# Mutations in an antibody Fv modelled against a DUF4373 protein

The target was a DUF4373 domain-containing protein from Pseudomonadota.

Target sequence: MDEYNKNRKDIHILNGKLFYNIEIFGDYLAQREKYKSHKGLDAVHFYLVCKYGWLPSVARSLSFDDLNFLLAEEMHGWTLPPEAR

Starting Fv, with heavy (HC) and light (LC) chains each numbered sequentially: VH: QVQLQESGPGLVKPSETLSLTCTVSGGSISEKFIKYGWIRQPPGKGLEWIGSIIVGIAANYNPSLKSRVTISVDTSKNQFSLKMNSMTAADTAVYYCARHNLGPPPKKKPSSGPGWAYWGQGTLVTVSS VL: QSALTQPPSVSGAPGQRVAISCTGSSANIGGGFPIHWYQQLPRTAPKLLIYGNKNRYSGVPDRFSGSQSGTSASLVITGLQPEDEADYFCQSIDLSLDARVFGTGTKVTVL

This is the structural model for those sequences.
Amino acid sequence: MDEYNKNRKDIHILNGKLFYNIEIFGDYLAQREKYKSHKGLDAVHFYLVCKYGWLPSVARSLSFDDLNFLLAEEMHGWTLPPEAR
Amino acid sequence: QVQLQESGPGLVKPSETLSLTCTVSGGSISEKFIKYGWIRQPPGKGLEWIGSIIVGIAANYNPSLKSRVTISVDTSKNQFSLKMNSMTAADTAVYYCARHNLGPPPKKKPSSGPGWAYWGQGTLVTVSS
Amino acid sequence: QSALTQPPSVSGAPGQRVAISCTGSSANIGGGFPIHWYQQLPRTAPKLLIYGNKNRYSGVPDRFSGSQSGTSASLVITGLQPEDEADYFCQSIDLSLDARVFGTGTKVTVL
């Protein structure tokens, strides 16, 4: 595998892992906030709607970079639970 | 301290376009994720959300007004604006600009929650021949 | 038809308790979207009173309290004062409309 293709493959793998972490963090948020019908990414969006007063359509349209920025402090020190590894 | 001031015409003819500007002082309008909006109140009636802009993210509008409303930002003047086309007598109202209270900052400081915490004094716009 | 309905008026004597209801649906209050409350004194801009169903904004006296249950919310004023005579609006997000919605408004009169 040449260096160009290795680098772009590694970026896609990293992005997939980061997205998975956000979904599992959404499950943590749902448990913490006691959401009855929200989990995964949906719970992340609902949390941002409630926390910042954003419309659901705005929350759903956030880029991955914006999600990471907005959640960075809350996810600091948080790690995947054993069942999600 | 953030302060907001509406400016624009007090009288608009039917079918014409309303153009209002909100000047922000005591803070920068270019800060990403900050939400600014326009809310109106017909005389003796309730509040109606017109639309909002979240800096660097999106603008959203009341579905009943969406076809004729545009909100924009001018960072060089520290202003945001409302344009509303095809004005009618039903659009006669006091128009407020507002800034949404930003949610919690970094974890070490308590913060205020969501809500429209900063308002201009309002400007009456009358639509009349 | 407004998505959030309030009684047009309530009244009370100084020192009494008044409650203002805000009735919504599963698309807003019942969906878990928080309720905010605004006070509007005559000829002034609204000001934020309660956010997130029950949290008092800075400088708001503790005689103001908010609550939510099911598809409805309530603002309660205890120890009613003459300066509490104002219009009160609830506000939430409505998922079906994908919009911010204010309640119909309630005039509080102090007798």
């Amino acid at each position: 595998m040449d260096e160009y293709n290795k680098n772009r493959k590694d970026i896609h793998i990293l992005n997939g892992k980061l997205f998975y972490n956000i979904e599992i963090f959404g499950d943590y948020l749902a448990q913490r906030e006691k959401y009855k019908s929200h989990k995964g990414l949906d719970a992340v969006h609902f949390y941002l709607v409630c926390k910042y007063g954003w419309l659901p359509s705005v929350a759903r349209s956030l880029s991955f970079d914006d999600l990471n920025f907005l959640l960075a402090e809350e996810m600091h020190g948080w790690t995947l639970p054993p069942e999600a590894r | 301290q953030v302060q907001l001031q509406e400016s624009g015409p007090g009288l608009v003819k039917p079918s014409e376009t309303l153009s209002l500007t909100c000047t922000v002082s005591g803070g920068s309008i270019s800060e990403k994720f900050i939400k600014y909006g326009w809310i109106r109140q017909p005389p003796g009636k309730g509040l109606e959300w017109i639309g909002s802009i979240i800096v660097g993210i999106a603008a959203n509008y009341n579905p009943s007004l969406k076809s004729r409303v545009t909100i924009s930002v001018d960072t060089s003047k520290n202003q945001f604006s409302l344009k509303m086309n095809s004005m009618t007598a039903a659009d006669t109202a006091v128009y407020y600009c507002a800034r949404h209270n930003l949610g919690p900052p970094p974890k070490k400081k308590p913060s205020s929650g969501p809500g429209w915490a900063y308002w201009g004094q309002g400007t009456l716009v009358t639509v009349s021949s | 038809q407004s998505a959030l309905t309030q009684p047009p008026s309530v009244s009370g004597a100084p020192g009494q308790r008044v409650a203002i209801s805000c009735t919504g649906s599963s698309a807003n209050i019942g969906g878990g979207f928080p309720i905010h409350w605004y006070q509007q004194l005559p000829r002034t801009a609204p000001k934020l009173l309660i956010y997130g169903n029950k949290n008092r904004y800075s400088g708001v006296p503790d005689r103001f309290s908010g609550s939510q249950s099911g598809t409805s919310a309530s603002l309660v004023i205890t120890g009613l004062q003459p300066e509490d005579e104002a219009d009160y609006f609830c506000q939430s997000i409505d998922l079906s409309l994908d919009a911010r919605v204010f309640g119909t408004g309630t005039k509080v009169t102090v007798l």

All structures and effects described here were predicted, and none came from a binding measurement.

## HC G103M, LC P34I and LC D98Q

The mutant combining HC G103M, LC P34I and LC D98Q scored far below the parent sequence. Originally, HC Gly103 (CDR-H3) grazed target Tyr52, LC Pro34 (CDR-L1) rested on target Cys50, and LC Asp98 (CDR-L3) formed a hydrogen bond with target Ser57. The mutant could not be placed reliably on the target. Altered loop shapes or a weakened hydrogen bond could have contributed, but the mutations' effects could not be separated.

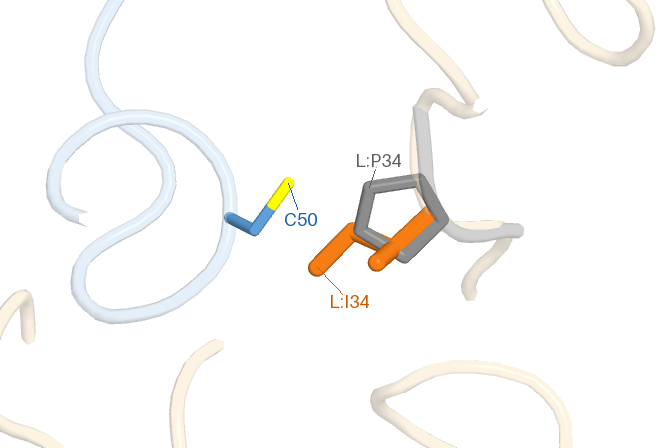
LC P34I beside target Cys50, with the mutant overlaid on the earlier pose, the old side chain in gray, the new one in orange and the target residue in blue. Each close-up shows one of several predicted models, with close polar atoms joined by dashes; only those that persist from model to model count as bonds in the text.

## LC G32A

LC G32A was disfavored by the calculation. In CDR-L1, the glycine lightly touched target Phe46 and Cys50, whereas alanine packed against Phe46. Closer contact thus brought no benefit, suggesting that the loop needed glycine's small size or backbone freedom beside this helix.

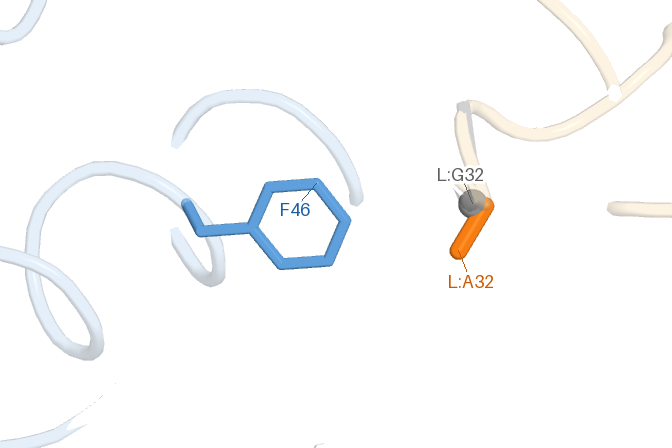
LC G32A beside target Phe46.

## HC I54T, LC G32D and LC A99P

Together, HC I54T, LC G32D and LC A99P were predicted to be severely damaging. HC Ile54 (CDR-H2) had packed against target Trp54 and Val58, LC Gly32 had skirted target Phe46 and Cys50, and LC Ala99 (CDR-L3) had brushed target Leu55. No dependable binding mode emerged. Threonine and aspartate brought polar groups to largely nonpolar sites, and proline restricted the backbone, so any of them might have been responsible.

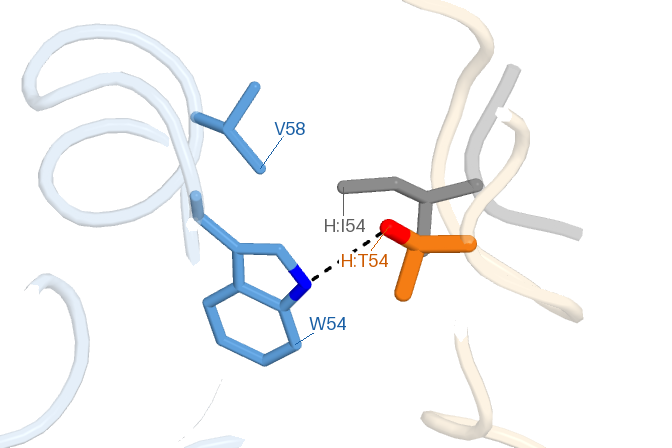
HC I54T with target Trp54 and Val58.

## HC S111P

HC S111P was predicted to be tolerated, scoring about level with the parent sequence, which was kept. Neither serine nor proline made lasting target contact from this CDR-H3 position, and stiffening the backbone here appeared to matter little.

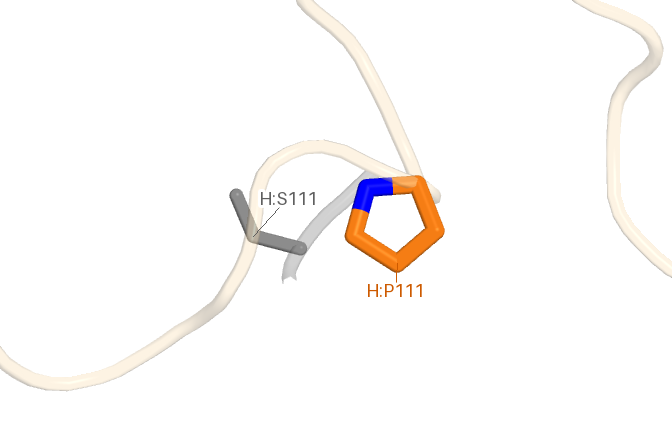
HC S111P, with no target residue near enough to draw.

## HC N60L

The calculation strongly disfavored HC N60L. The asparagine, in CDR-H2, had lain against target Leu55, and with leucine the complex could no longer be modelled with confidence. Although a hydrophobic neighbor might seem to suit leucine, the site may have depended on the shape or polarity of the amide.

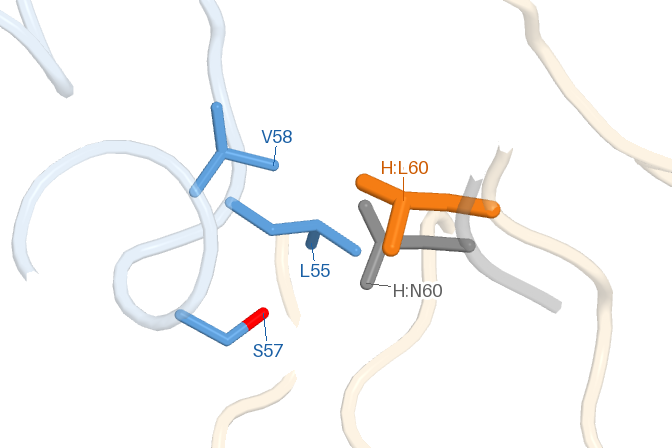
HC N60L among target Leu55, Ser57 and Val58.

## HC P104M

HC P104M left the score essentially unchanged and was not retained. The CDR-H3 proline had only marginal contact with target Tyr52, and methionine found no steady partner. That contact seemed dispensable.

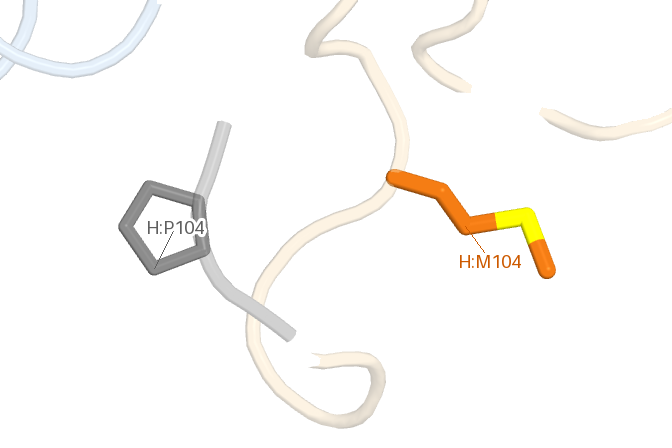
HC P104M, with the earlier binder overlaid on the new pose and no target residue near enough to draw.

## HC H100R, HC P104Y and LC G32P

A mutant carrying HC H100R, HC P104Y and LC G32P scored far below the parent sequence. All the original residues made only glancing contacts: HC His100 (CDR-H3) with target Tyr52 and Gly53, HC Pro104 with target Tyr52, and LC Gly32 with target Phe46 and Cys50. The mutant's placement was uncertain. Loss of the glycine was a plausible contributor, given the alanine result, but crowding by arginine or tyrosine could not be excluded.

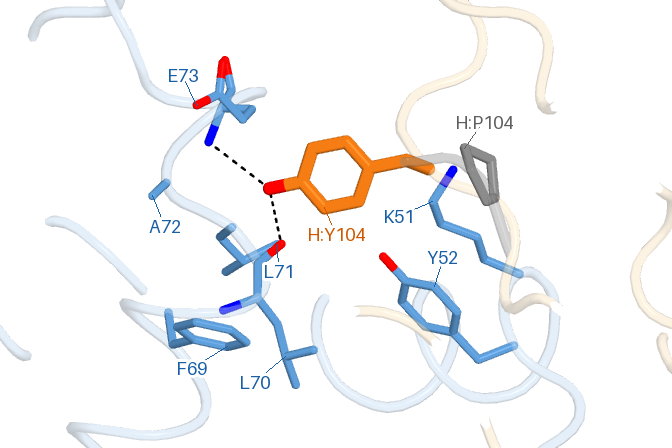
HC P104Y near target Lys51, Tyr52 and the stretch from Phe69 to Glu73.

## LC G32L

On its own, LC G32L was predicted to be highly damaging. Where glycine had fitted beside target Phe46 and Cys50, leucine left the Fv without a well-defined pose. The penalty exceeded that of alanine, consistent with little room for a side chain. Every mutant that replaced this glycine had scored below the parent sequence.

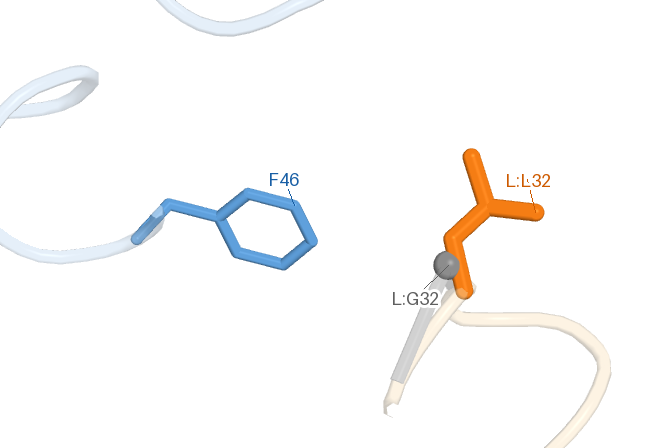
LC G32L next to target Phe46.

## HC F33Y

The calculation was indifferent to HC F33Y, and phenylalanine stayed. In CDR-H1, both aromatic rings packed against target Trp54, Asp66, Phe69 and Leu70, and the tyrosine added a hydrogen bond to Asp66. Ring packing was probably what counted, with the new bond perhaps offset by the cost of removing water from the polar groups.

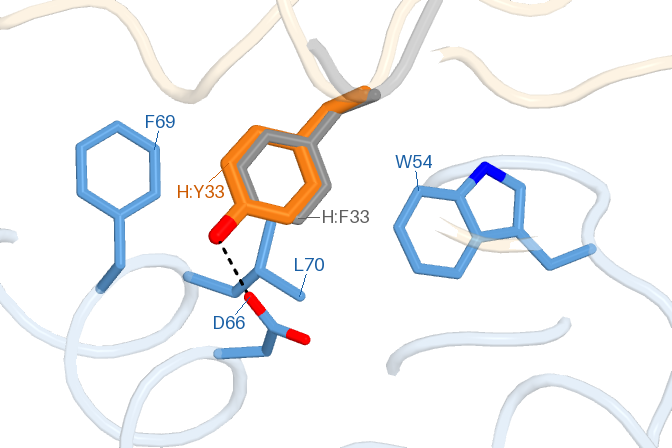
HC F33Y against target Trp54, Asp66, Phe69 and Leu70.

## LC G31A

The LC G31A mutant scored below the parent sequence. Glycine and alanine both just reached target Phe46, so the contacts did not explain the loss. CDR-L1 may have relied on a backbone conformation more accessible to glycine.

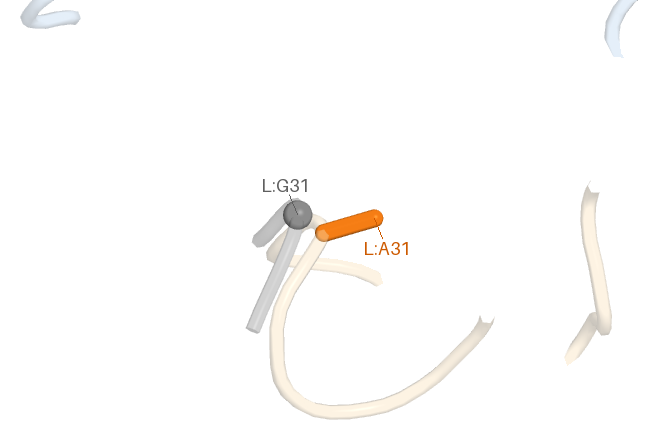
LC G31A, with no target residue near enough to draw.

## HC K32R

HC K32R was predicted to be damaging, despite conserving the positive charge. Both lysine and arginine formed a salt bridge from CDR-H1 to target Asp66. The contacts gave no reason for the difference, although the broader guanidinium group may have fitted less well.

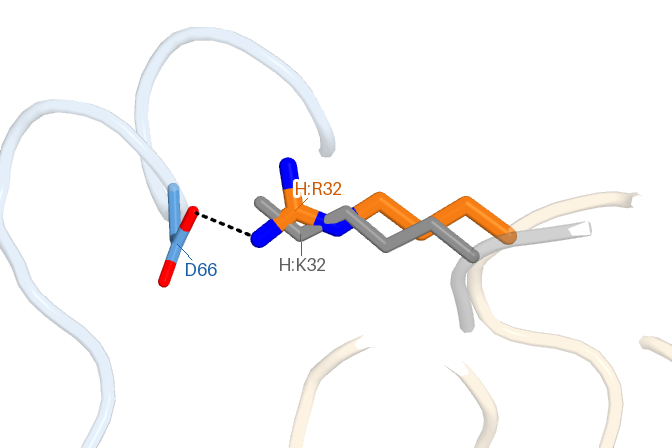
HC K32R with target Asp66.

## LC F33W

The calculation disfavored LC F33W. The CDR-L1 phenylalanine had nestled against target Phe46, Val49 and Pro56, and the tryptophan mutant gave no trustworthy pose. This hydrophobic patch may have suited a single ring but been too confined for an indole.

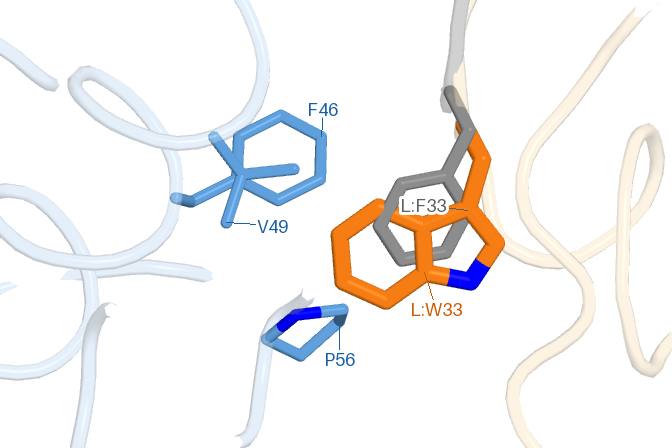
LC F33W at target Phe46, Val49 and Pro56.

## LC R100Y

LC R100Y scored far above the parent sequence and replaced it. The CDR-L3 arginine had packed against target Leu55 and formed a hydrogen bond with the backbone of target Gly53. Tyrosine kept both interactions and also bonded to the backbone of Leu55. Its rigid, uncharged ring probably suited the nonpolar leucine better, while its hydroxyl could both donate and accept hydrogen bonds along the exposed loop backbone.

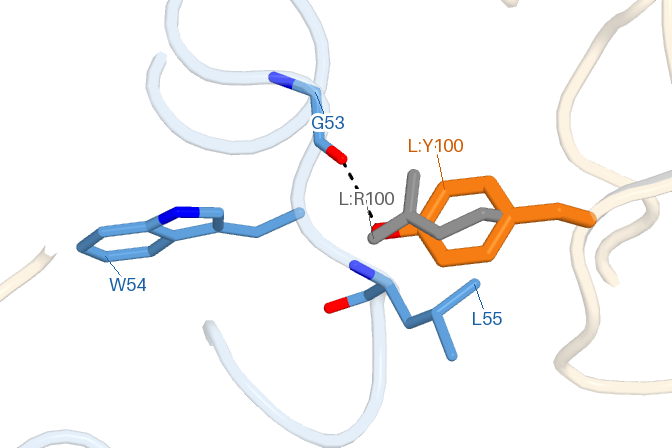
LC R100Y at target Gly53, Trp54 and Leu55.

## HC L102T, HC K107D and LC L95Y

The combination of HC L102T, HC K107D and LC L95Y was predicted to be advantageous, and this mutant became the parent sequence. In CDR-H3, HC Thr102 packed against target Tyr52 as leucine had. HC Lys107 had lain against target Glu73 and Glu74 in the starting design but had no persistent contact once LC R100Y was present, and aspartate had none either. In CDR-L3, LC Tyr95 took over the leucine's contact with target Pro56. Aromatic rings often stack well on proline, but the contact partners were unchanged and the gain could not be assigned to any one mutation.

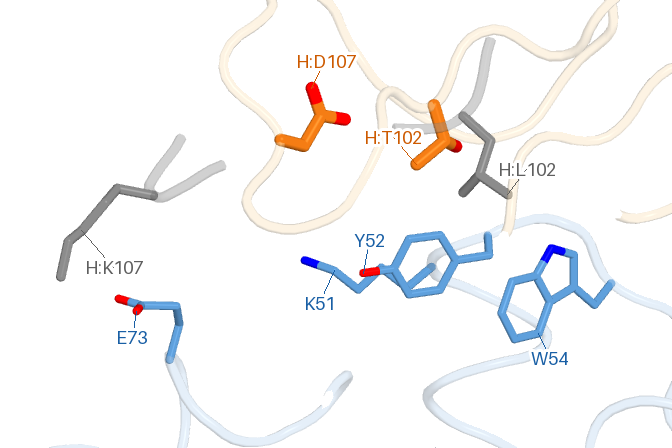
HC L102T and HC K107D, shown with target Lys51, Tyr52, Trp54 and Glu73.

## HC Y36W

HC Y36W scored below the parent sequence and was dropped. Neither side chain engaged the target steadily from this CDR-H1 position, yet contacts shifted elsewhere. HC Asn60 gained a hydrogen bond to target Ser57, and HC Pro114 came to rest on target Lys51. Packing was lost between HC Ile54 and target Val58, HC Ile57 and target Leu62, and HC Pro105 and target Tyr52. The larger ring may have displaced neighboring loops, costing more than the new contacts returned.

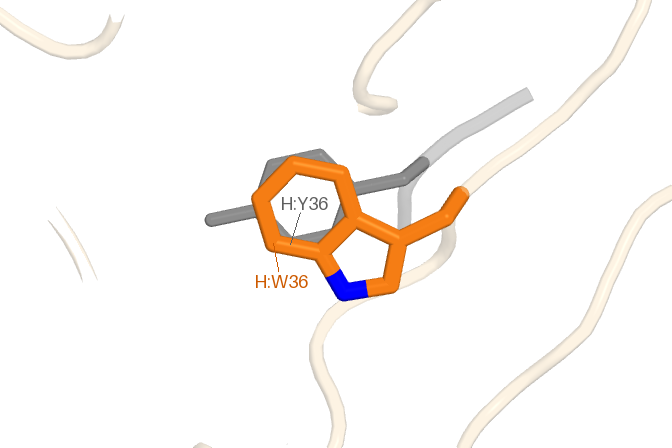
HC Y36W, with no target residue near enough to draw.

## Final design and target preferences

The best design carried HC L102T, HC K107D, LC L95Y and LC R100Y. It scored far above the starting Fv, and its interface was predicted with confidence.

Final sequence: VH: QVQLQESGPGLVKPSETLSLTCTVSGGSISEKFIKYGWIRQPPGKGLEWIGSIIVGIAANYNPSLKSRVTISVDTSKNQFSLKMNSMTAADTAVYYCARHNTGPPPDKKPSSGPGWAYWGQGTLVTVSS VL: QSALTQPPSVSGAPGQRVAISCTGSSANIGGGFPIHWYQQLPRTAPKLLIYGNKNRYSGVPDRFSGSQSGTSASLVITGLQPEDEADYFCQSIDYSLDAYVFGTGTKVTVL

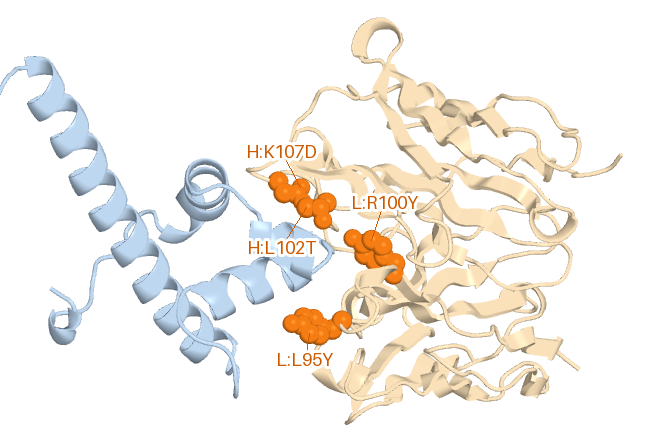
The final complex, with the target in pale blue, the binder in pale orange and side chains that differ from the start as orange spheres.

The predictions favored a binder that surrounded the target's Gly53–Leu55 loop with nonpolar packing and backbone hydrogen bonds. LC Tyr100 supplied both and gave the clearest gain from a single mutation. HC Lys35 also bonded to the Gly53 backbone, while HC Trp49, HC Asn60 and LC Ile93 enclosed Leu55.

Around this loop, the models favored phenylalanine or tyrosine at HC position 33 for target Trp54, Phe69 and Leu70, and phenylalanine at LC position 33 for target Phe46, Val49 and Pro56. Lysine was preferred to arginine at HC position 32, opposite target Asp66. Other contacts, not tested singly, included HC Ile54 and Ile57 on target Val58 and Leu62, HC Thr102 and Pro105 on target Tyr52, LC Pro34 on target Cys50, LC Tyr95 on target Pro56, and the hydrogen bond from LC Asp98 to target Ser57.

The predictions argued against replacing LC Gly31 or Gly32, enlarging LC Phe33 or HC Tyr36 to tryptophan, and exchanging HC Asn60 for leucine. Added bulk or an extra contact was not, by itself, enough to improve predicted binding.